User: The target is an ABM domain-containing protein: MESFYLIATIKPRHDKVVEAKEALRTLVAATKAEPGCEVYDLVFGTGGFEGAGSMDAGDWLMIERWASRVAWDAHMESAHVKHLSSIQKDFLREPSQLRFYTVN

The starting design is a 72-residue minibinder: SEEDEAARENARLVRIIYKLYDEIAASGSEEAKEMVKPYFYQALNHISFLPPEDAKAEFERIKATVKEVLSN

Modelled complex:
Amino acid sequence: MESFYLIATIKPRHDKVVEAKEALRTLVAATKAEPGCEVYDLVFGTGGFEGAGSMDAGDWLMIERWASRVAWDAHMESAHVKHLSSIQKDFLREPSQLRFYTVN
Amino acid sequence: SEEDEAARENARLVRIIYKLYDEIAASGSEEAKEMVKPYFYQALNHISFLPPEDAKAEFERIKATVKEVLSN
């Protein structure tokens, strides 16, 4: 598989929003420097515009695009992902849910 | 608290899983690394959120699966 998108649903603990943002900003900064990372954006719901969107609240997304499976594997083995994996229970209430997408 | 201690124990298991994976990557074949990768990725995503008993059981399942996969 060549390039692909990955969308991760991220569920911060309600009492740890600041801590979650800090940890995830650190992850984002390190990840954007990786070879083959094309998109890595932490995004938050806005409630839509003029009724054109959903009023869903709470969950955050990491919008990712990777140039290759090799690049993403290297990301998963990186020191910054290893560190996040070891501390994420402190500020997330659930495992992140990953959805993978190809472009045809 | 019990939640805090459980979180620390699960974080310890995550670090041990990464160490095990690094050891396989350093001394194993590329094929062995690829065969075990899905088990490590799944565990790393969810093991820190499990109750301690379930986290230990999941960790033992990963070890057994890796042993079986590498023995063939």

Where do they meet?

Expert: The site spans the target's helical residues from Arg69 to Lys89 and its loop from Leu92 to Ser96. The binder faces it with helices 1 and 2. All structures and binding outcomes here are computed predictions, not laboratory measurements.

User: True or false: a mutant with Tyr21 to Phe, Leu44 to Lys and Ser48 to Gly would outperform the starting design.

Expert: False, it is predicted to underperform, so the start remains the current lead. There, Tyr21 hydrogen-bonds to target Glu77, Leu44's backbone bonds to target Gln88, and Ser48 grazes the site. The mutant cannot be placed reliably. Phe lacks the hydroxyl and Gly can loosen a helix, but no single swap can be blamed.

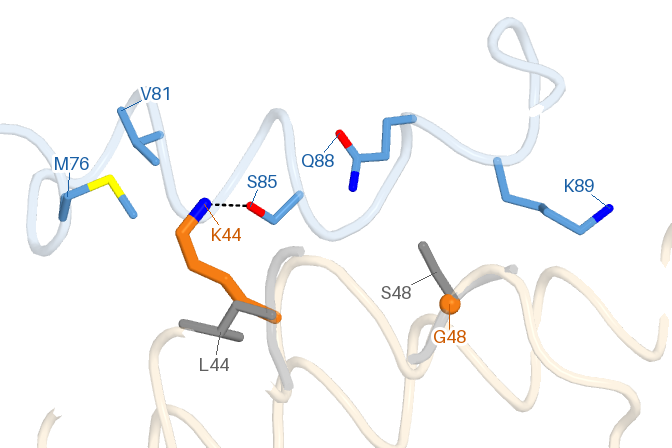
Leu44 to Lys and Ser48 to Gly near target Ser85, Gln88 and Lys89, with old side chains gray, new ones orange and target residues blue. Here and below, any dashes link polar atoms that lie close in one sampled model; the description keeps to bonds found in a majority of the models.

User: Verdict on Tyr18 to Ile, Lys33 to Arg and Tyr41 to Asn?

Expert: Predicted to be detrimental. In the lead, Tyr18 contacts target Met76 and Lys82, and Lys33 pairs with target Glu77. Tyr41 rests against target Trp72 and Met76 and hydrogen-bonds to Asp73. Asn may be too small for that role, though the mutant's placement is uncertain and the swaps cannot be separated.

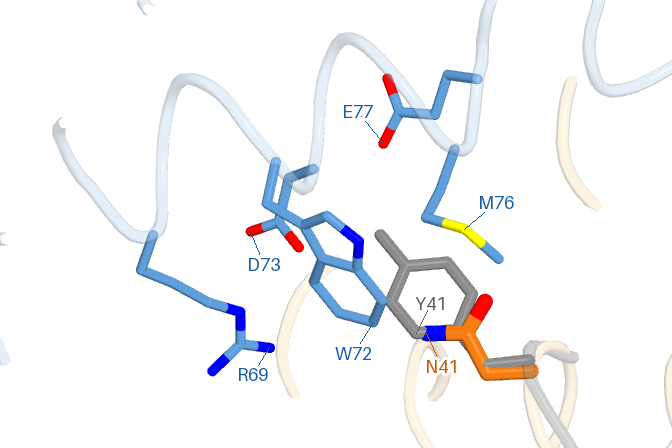
Tyr41 to Asn, overlaid on the lead's pose, near target Trp72, Asp73 and Met76.

User: After Ser48 to Ala, how well does this binder bind?

Expert: Less well than before, the prediction suggests. Ser48 only brushes target Ser85, Gln88 and Lys89, yet Ala yields no dependable complex. The hydroxyl may matter, but such light contacts do not explain the result.

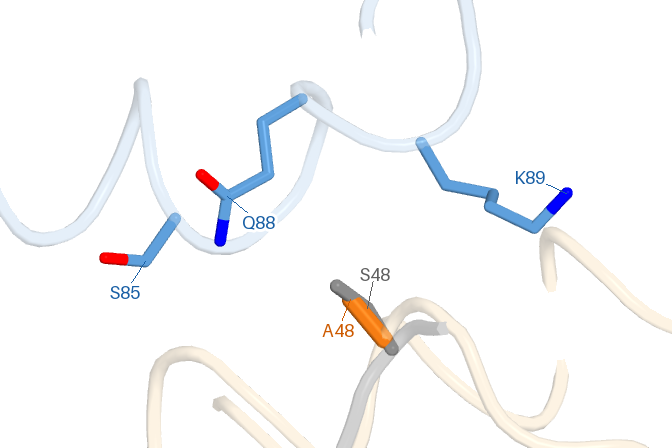
Ser48 to Ala beside target Ser85, Gln88 and Lys89.

User: If the binder carried Tyr41 to Arg, would binding get stronger?

Expert: No, it is expected to weaken, and no clear binding mode emerges. Arg could in principle pair with target Asp73, but like Asn it lacks the ring that lies against target Trp72 and Met76. That packing probably matters.

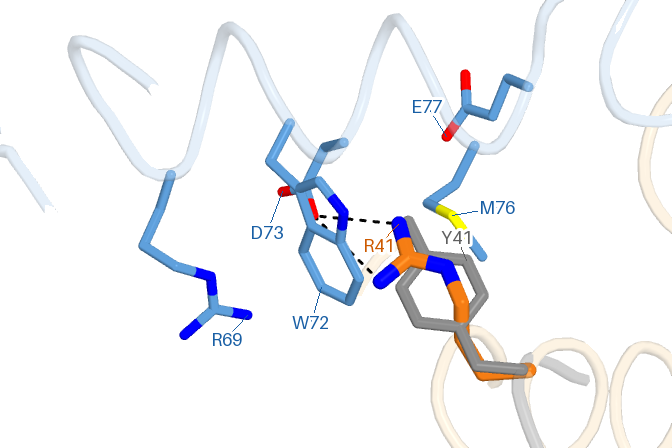
Tyr41 to Arg near target Trp72, Asp73 and Met76.

User: Should Glu34 to Asp with Phe49 to Leu be avoided?

Expert: Yes, predicted binding drops, leaving the new contacts uncertain. Glu34 sits near the like-charged target Asp73, and Asp keeps that charge. Phe49 nestles among target Gln88, Lys89 and Leu92 through Pro95, a surface that Leu may cover less fully.

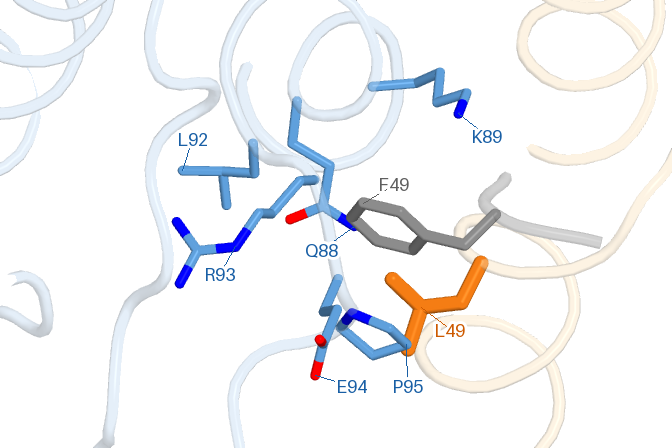
Phe49 to Leu, overlaid on the lead's pose, against target Leu92 through Pro95.

User: Does the mutant with Asn45 to Gln and Phe49 to Leu show enhanced affinity?

Expert: No, computed affinity is diminished, and the docking is unreliable. Asn45 hydrogen-bonds to the backbone of target Ser96, which the longer Gln might overshoot. Replacing the Phe49 ring again could also be responsible.

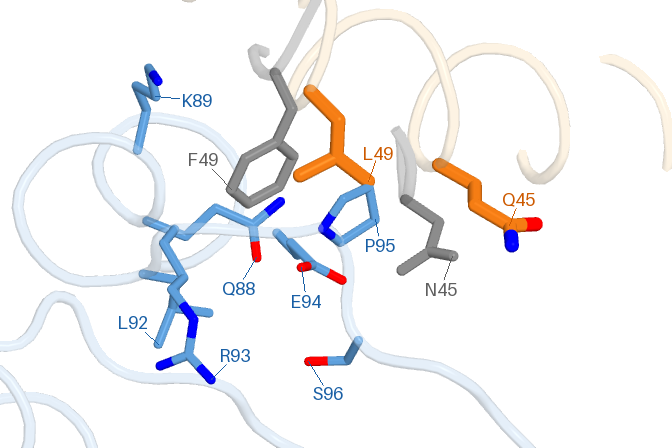
Asn45 to Gln and Phe49 to Leu, overlaid on the lead's pose, near target Pro95 and Ser96.

User: True or false: Phe49 to Asp would beat the current lead.

Expert: False, it is predicted to bind worse, with no settled position on the target. A short, charged side chain replaces a broad ring, and it probably suits neither the nonpolar target Leu92 and Pro95 nor the acidic Glu94 beside them.

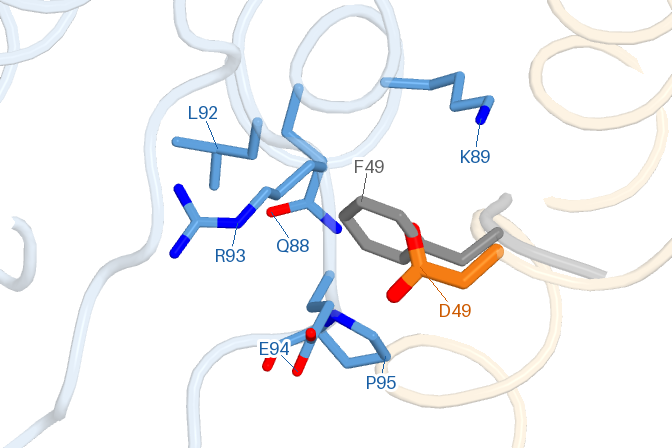
Phe49 to Asp, overlaid on the lead's pose, near target Leu92, Glu94 and Pro95.

User: Verdict on Phe49 to Met?

Expert: Detrimental in the prediction. Met is hydrophobic but flexible, and it gives no trustworthy complex. Together with Leu and Asp, this suggests that the target loop prefers a flat ring and that hydrophobicity alone is insufficient.

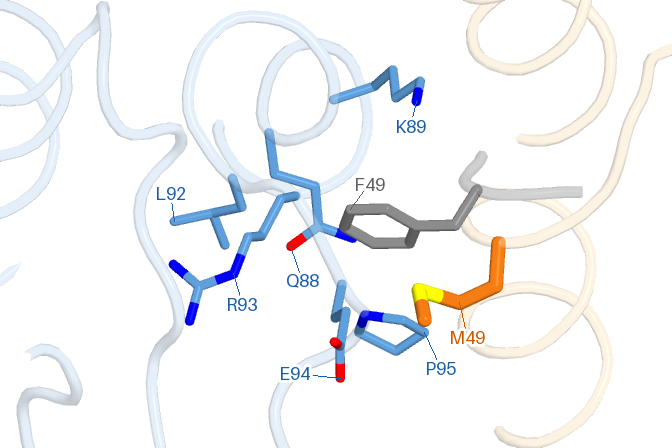
Phe49 to Met, overlaid on the lead's pose, near target Gln88, Lys89 and Pro95.

User: After Ala11 to Leu and Leu44 to Ala, how well does it bind?

Expert: Probably less well, as modelled. Ala11 touches target Ser86, where Leu might crowd. Leu44 bonds to target Gln88 through its backbone, which Ala retains, so that bond offers no obvious explanation. The mutant's own contacts are unresolved.

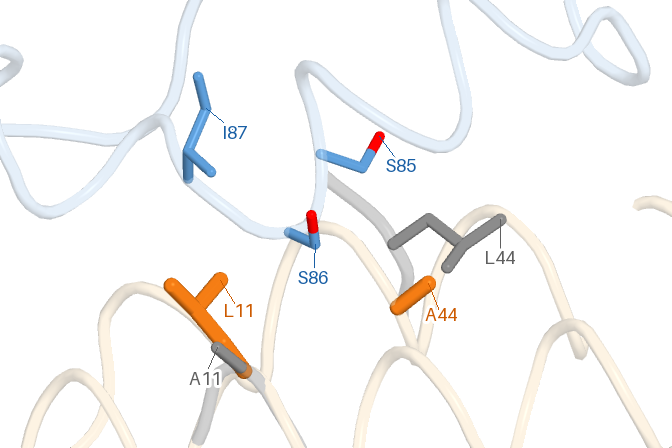
Ala11 to Leu and Leu44 to Ala, overlaid on the lead's pose, near target Ser85 and Ser86.

User: If it carried Lys33 to Arg and Lys37 to Arg, would binding get stronger?

Expert: Yes, it is predicted to strengthen, and this becomes the current lead. Arg33 keeps the salt bridge to target Glu77, while Arg37 keeps the one to target Asp73 and also reaches Glu77. Arginine's broad charged group plausibly spans neighboring acids better, though neither swap is tested alone.

Elsewhere, Phe40 now meets target Glu77, Leu44 replaces Val14 against target Ser85, and Tyr18's hydrogen bond moves from target Met76 to Ser85. Glu34 no longer sits close to target Asp73.

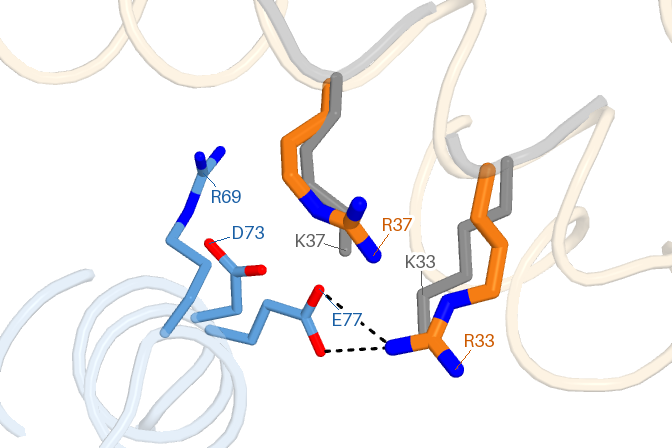
Lys33 to Arg and Lys37 to Arg near target Asp73 and Glu77.

User: Should Tyr18 to Ile on its own be avoided?

Expert: No, it boosts predicted binding and is carried forward. Ile gives up the hydrogen bond to target Ser85 but still leans on target Lys82, so compact nonpolar packing seems sufficient. This swap and Lys33 to Arg both appeared in an earlier losing mutant, which casts suspicion on their companion, Tyr41 to Asn, although the background differs.

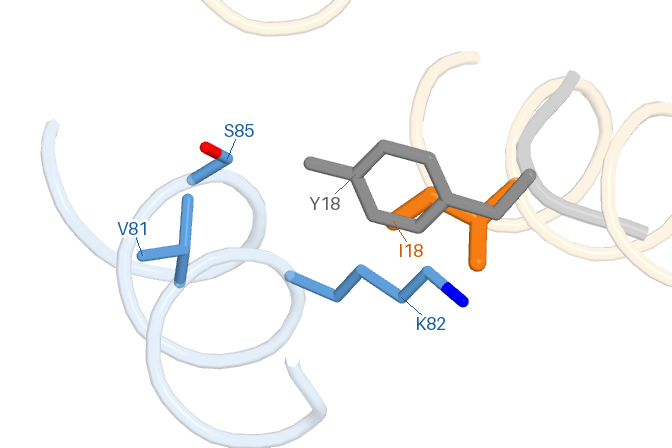
Tyr18 to Ile beside target Val81, Lys82 and Ser85.

User: Does combining Arg15 to His, Asn45 to Ser and Phe49 to Met enhance affinity?

Expert: No, predicted affinity is greatly diminished, with no credible bound arrangement. In this lead, Arg15 rests on target Ser86, Asn45 only skims the site, and Phe49 lies against the target loop. Met49 is a likely contributor, since it was unfavorable alone.

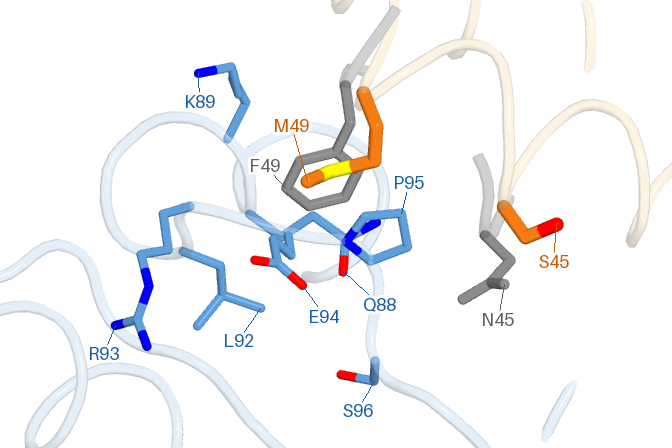
Phe49 to Met and Asn45 to Ser, overlaid on the lead's pose, near target Leu92 through Ser96.

User: True or false: Arg15 to Gln, Arg37 to His and Asn45 to Ser would outperform the lead.

Expert: False, the mutant is predicted to bind far worse and cannot be positioned with confidence. Arg37 lies against target Asp73 and pairs with Glu77, which the shorter, mostly neutral His would struggle to reproduce. The other swaps may contribute too.

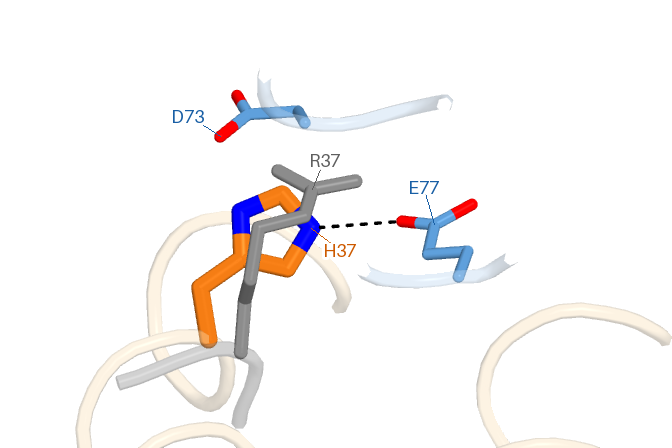
Arg37 to His near target Asp73 and Glu77.

User: Verdict on Ile24 to Leu?

Expert: Predicted to be beneficial, so it joins the lead. Neither side chain makes steady contact with the target, but Val14, also on helix 1, now settles against target Ser85 and Ser86. The swap may subtly adjust how that helix sits.

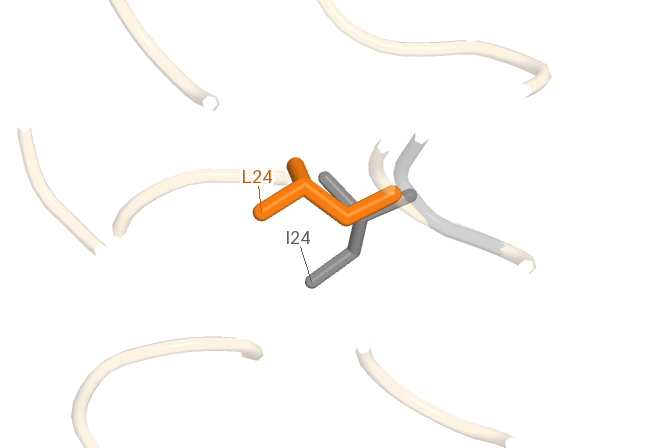
Ile24 to Leu, with no target residue close enough to draw.

User: After Ala25 to Val, Val66 to Ile and Val69 to Ala, how well does it bind?

Expert: Probably better, according to the prediction, and all three are kept. Binder position 25 is on helix 1 and the others on helix 3, without steady target contact before or after. Leu44 even loses a backbone hydrogen bond to target Ser85, so the contacts do not explain the gain.

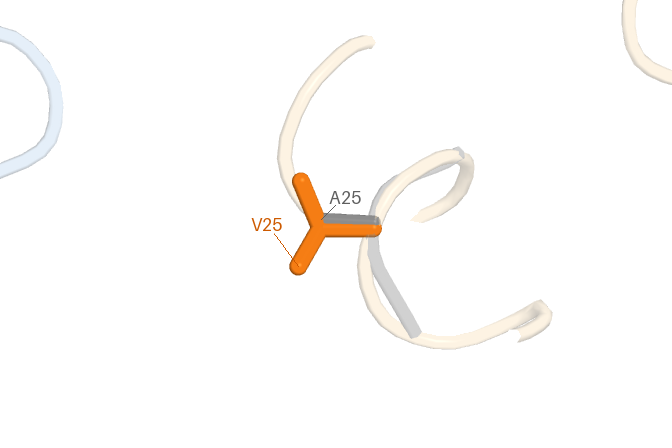
Ala25 to Val, with no target residue near enough to show.

User: If it carried Tyr21 to Leu, would binding get stronger?

Expert: No, it is expected to weaken sharply. Tyr21 both presses against target Glu77 and hydrogen-bonds to it, whereas Leu merely grazes target Lys82. Tyr41 also loses its packing against target Asp73, and Ser48 its bond to the backbone of target Ser85. Tyr21 therefore seems to steady the wider interface.

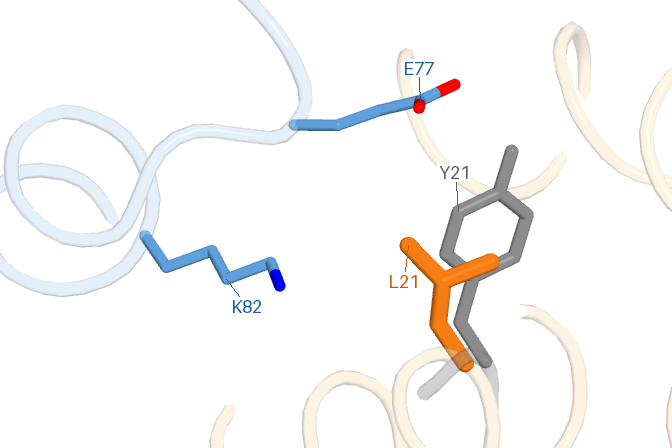
Tyr21 to Leu near target Glu77 and Lys82.

User: Should Phe59 to Ala be avoided?

Expert: Not necessarily; it is neutral for predicted binding, and the lead keeps Phe. This helix 3 position has no lasting target contact with either side chain, which fits the tie.

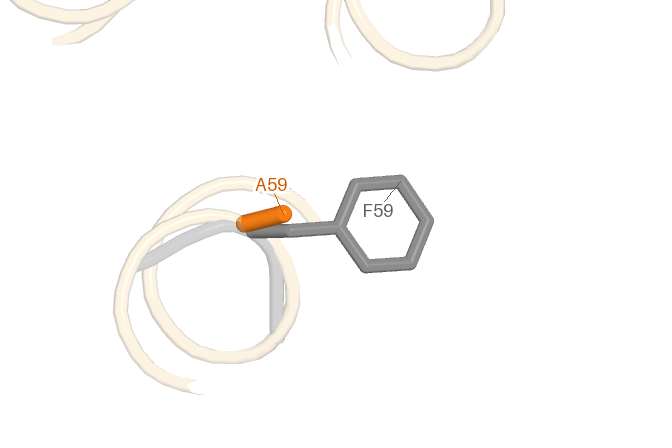
Phe59 to Ala, with no target residue within drawing range.

User: Does Arg37 to Tyr with Asn45 to Ile show enhanced affinity?

Expert: No, computed affinity is much diminished, and the bound geometry is uncertain. Tyr cannot form Arg37's salt bridges to target Asp73 and Glu77, and Ile's side chain cannot supply Asn45's hydrogen bond to the backbone of target Ser96. Either loss could matter.

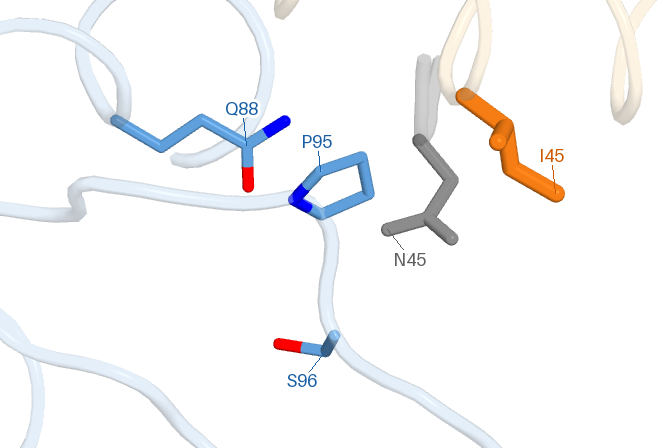
Asn45 to Ile, overlaid on the lead's pose, near target Gln88, Pro95 and Ser96.

User: True or false: Arg15 to Thr would outperform the current lead.

Expert: False, it is predicted to underperform, so Arg stays. Both residues only brush target Ser86. Leu44 regains its backbone bond to target Ser85, but Val14 loses its packing against target Ser86, which hints at a less favorable seating of helix 1.

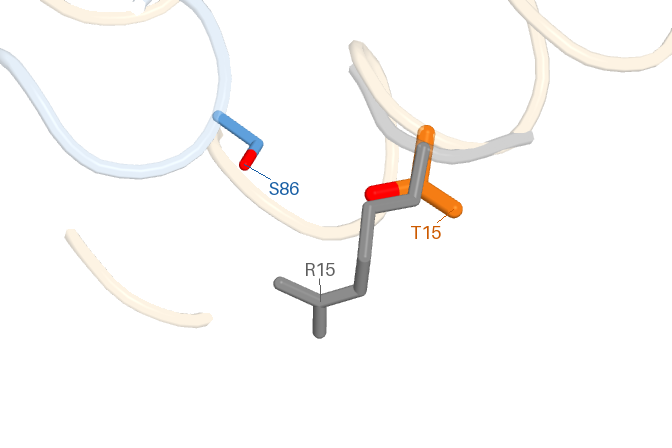
Arg15 to Thr beside target Ser86.

User: Which design is best overall?

Expert: The predictions favor this sequence: SEEDEAARENARLVRIIIKLYDELVASGSEEAREMVRPYFYQALNHISFLPPEDAKAEFERIKATIKEALSN

It carries Tyr18 to Ile, Ile24 to Leu, Ala25 to Val, Lys33 to Arg, Lys37 to Arg, Val66 to Ile and Val69 to Ala. Its predicted binding is far better than the start's, and its interface is modelled with confidence.

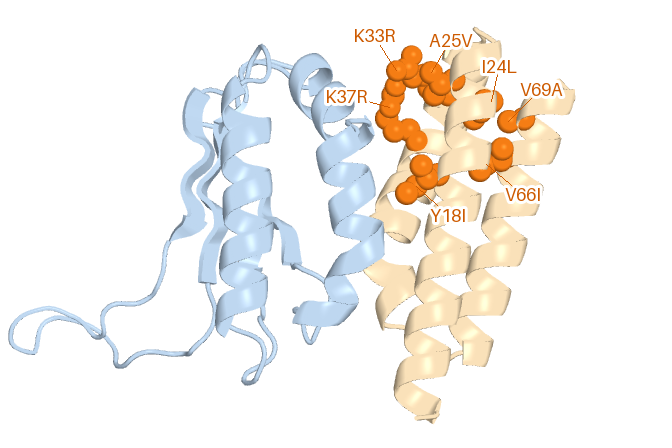
The final complex, with the target pale blue, the binder pale orange and side chains that differ from the start as orange spheres.

User: What does this target want from a binder?

Expert: On helix 2, the predictions favor aromatic rings: Tyr41 against target Trp72, Asp73 and Met76, and Phe49 against target Gln88, Lys89 and the loop. They favor arginines at binder positions 33 and 37, facing target Asp73 and Glu77. Small polar Asn45 and Ser48 bond to the target backbone at Ser96 and Ser85, while binder Phe40, Leu44 and His46 add packing.

On helix 1, they favor Tyr21 bonded to target Glu77, nonpolar Ile18 and acidic Asp22 at target Lys82, and Val14 against target Ser85 and Ser86. Modest nonpolar swaps away from the interface can also help.

They argue against replacing the rings at binder positions 21, 41 and 49, trimming Ser48 to Ala, or shortening Arg15 to Thr. Removing Arg37's charge or replacing Asn45 also looks risky, though that evidence comes only from combined swaps.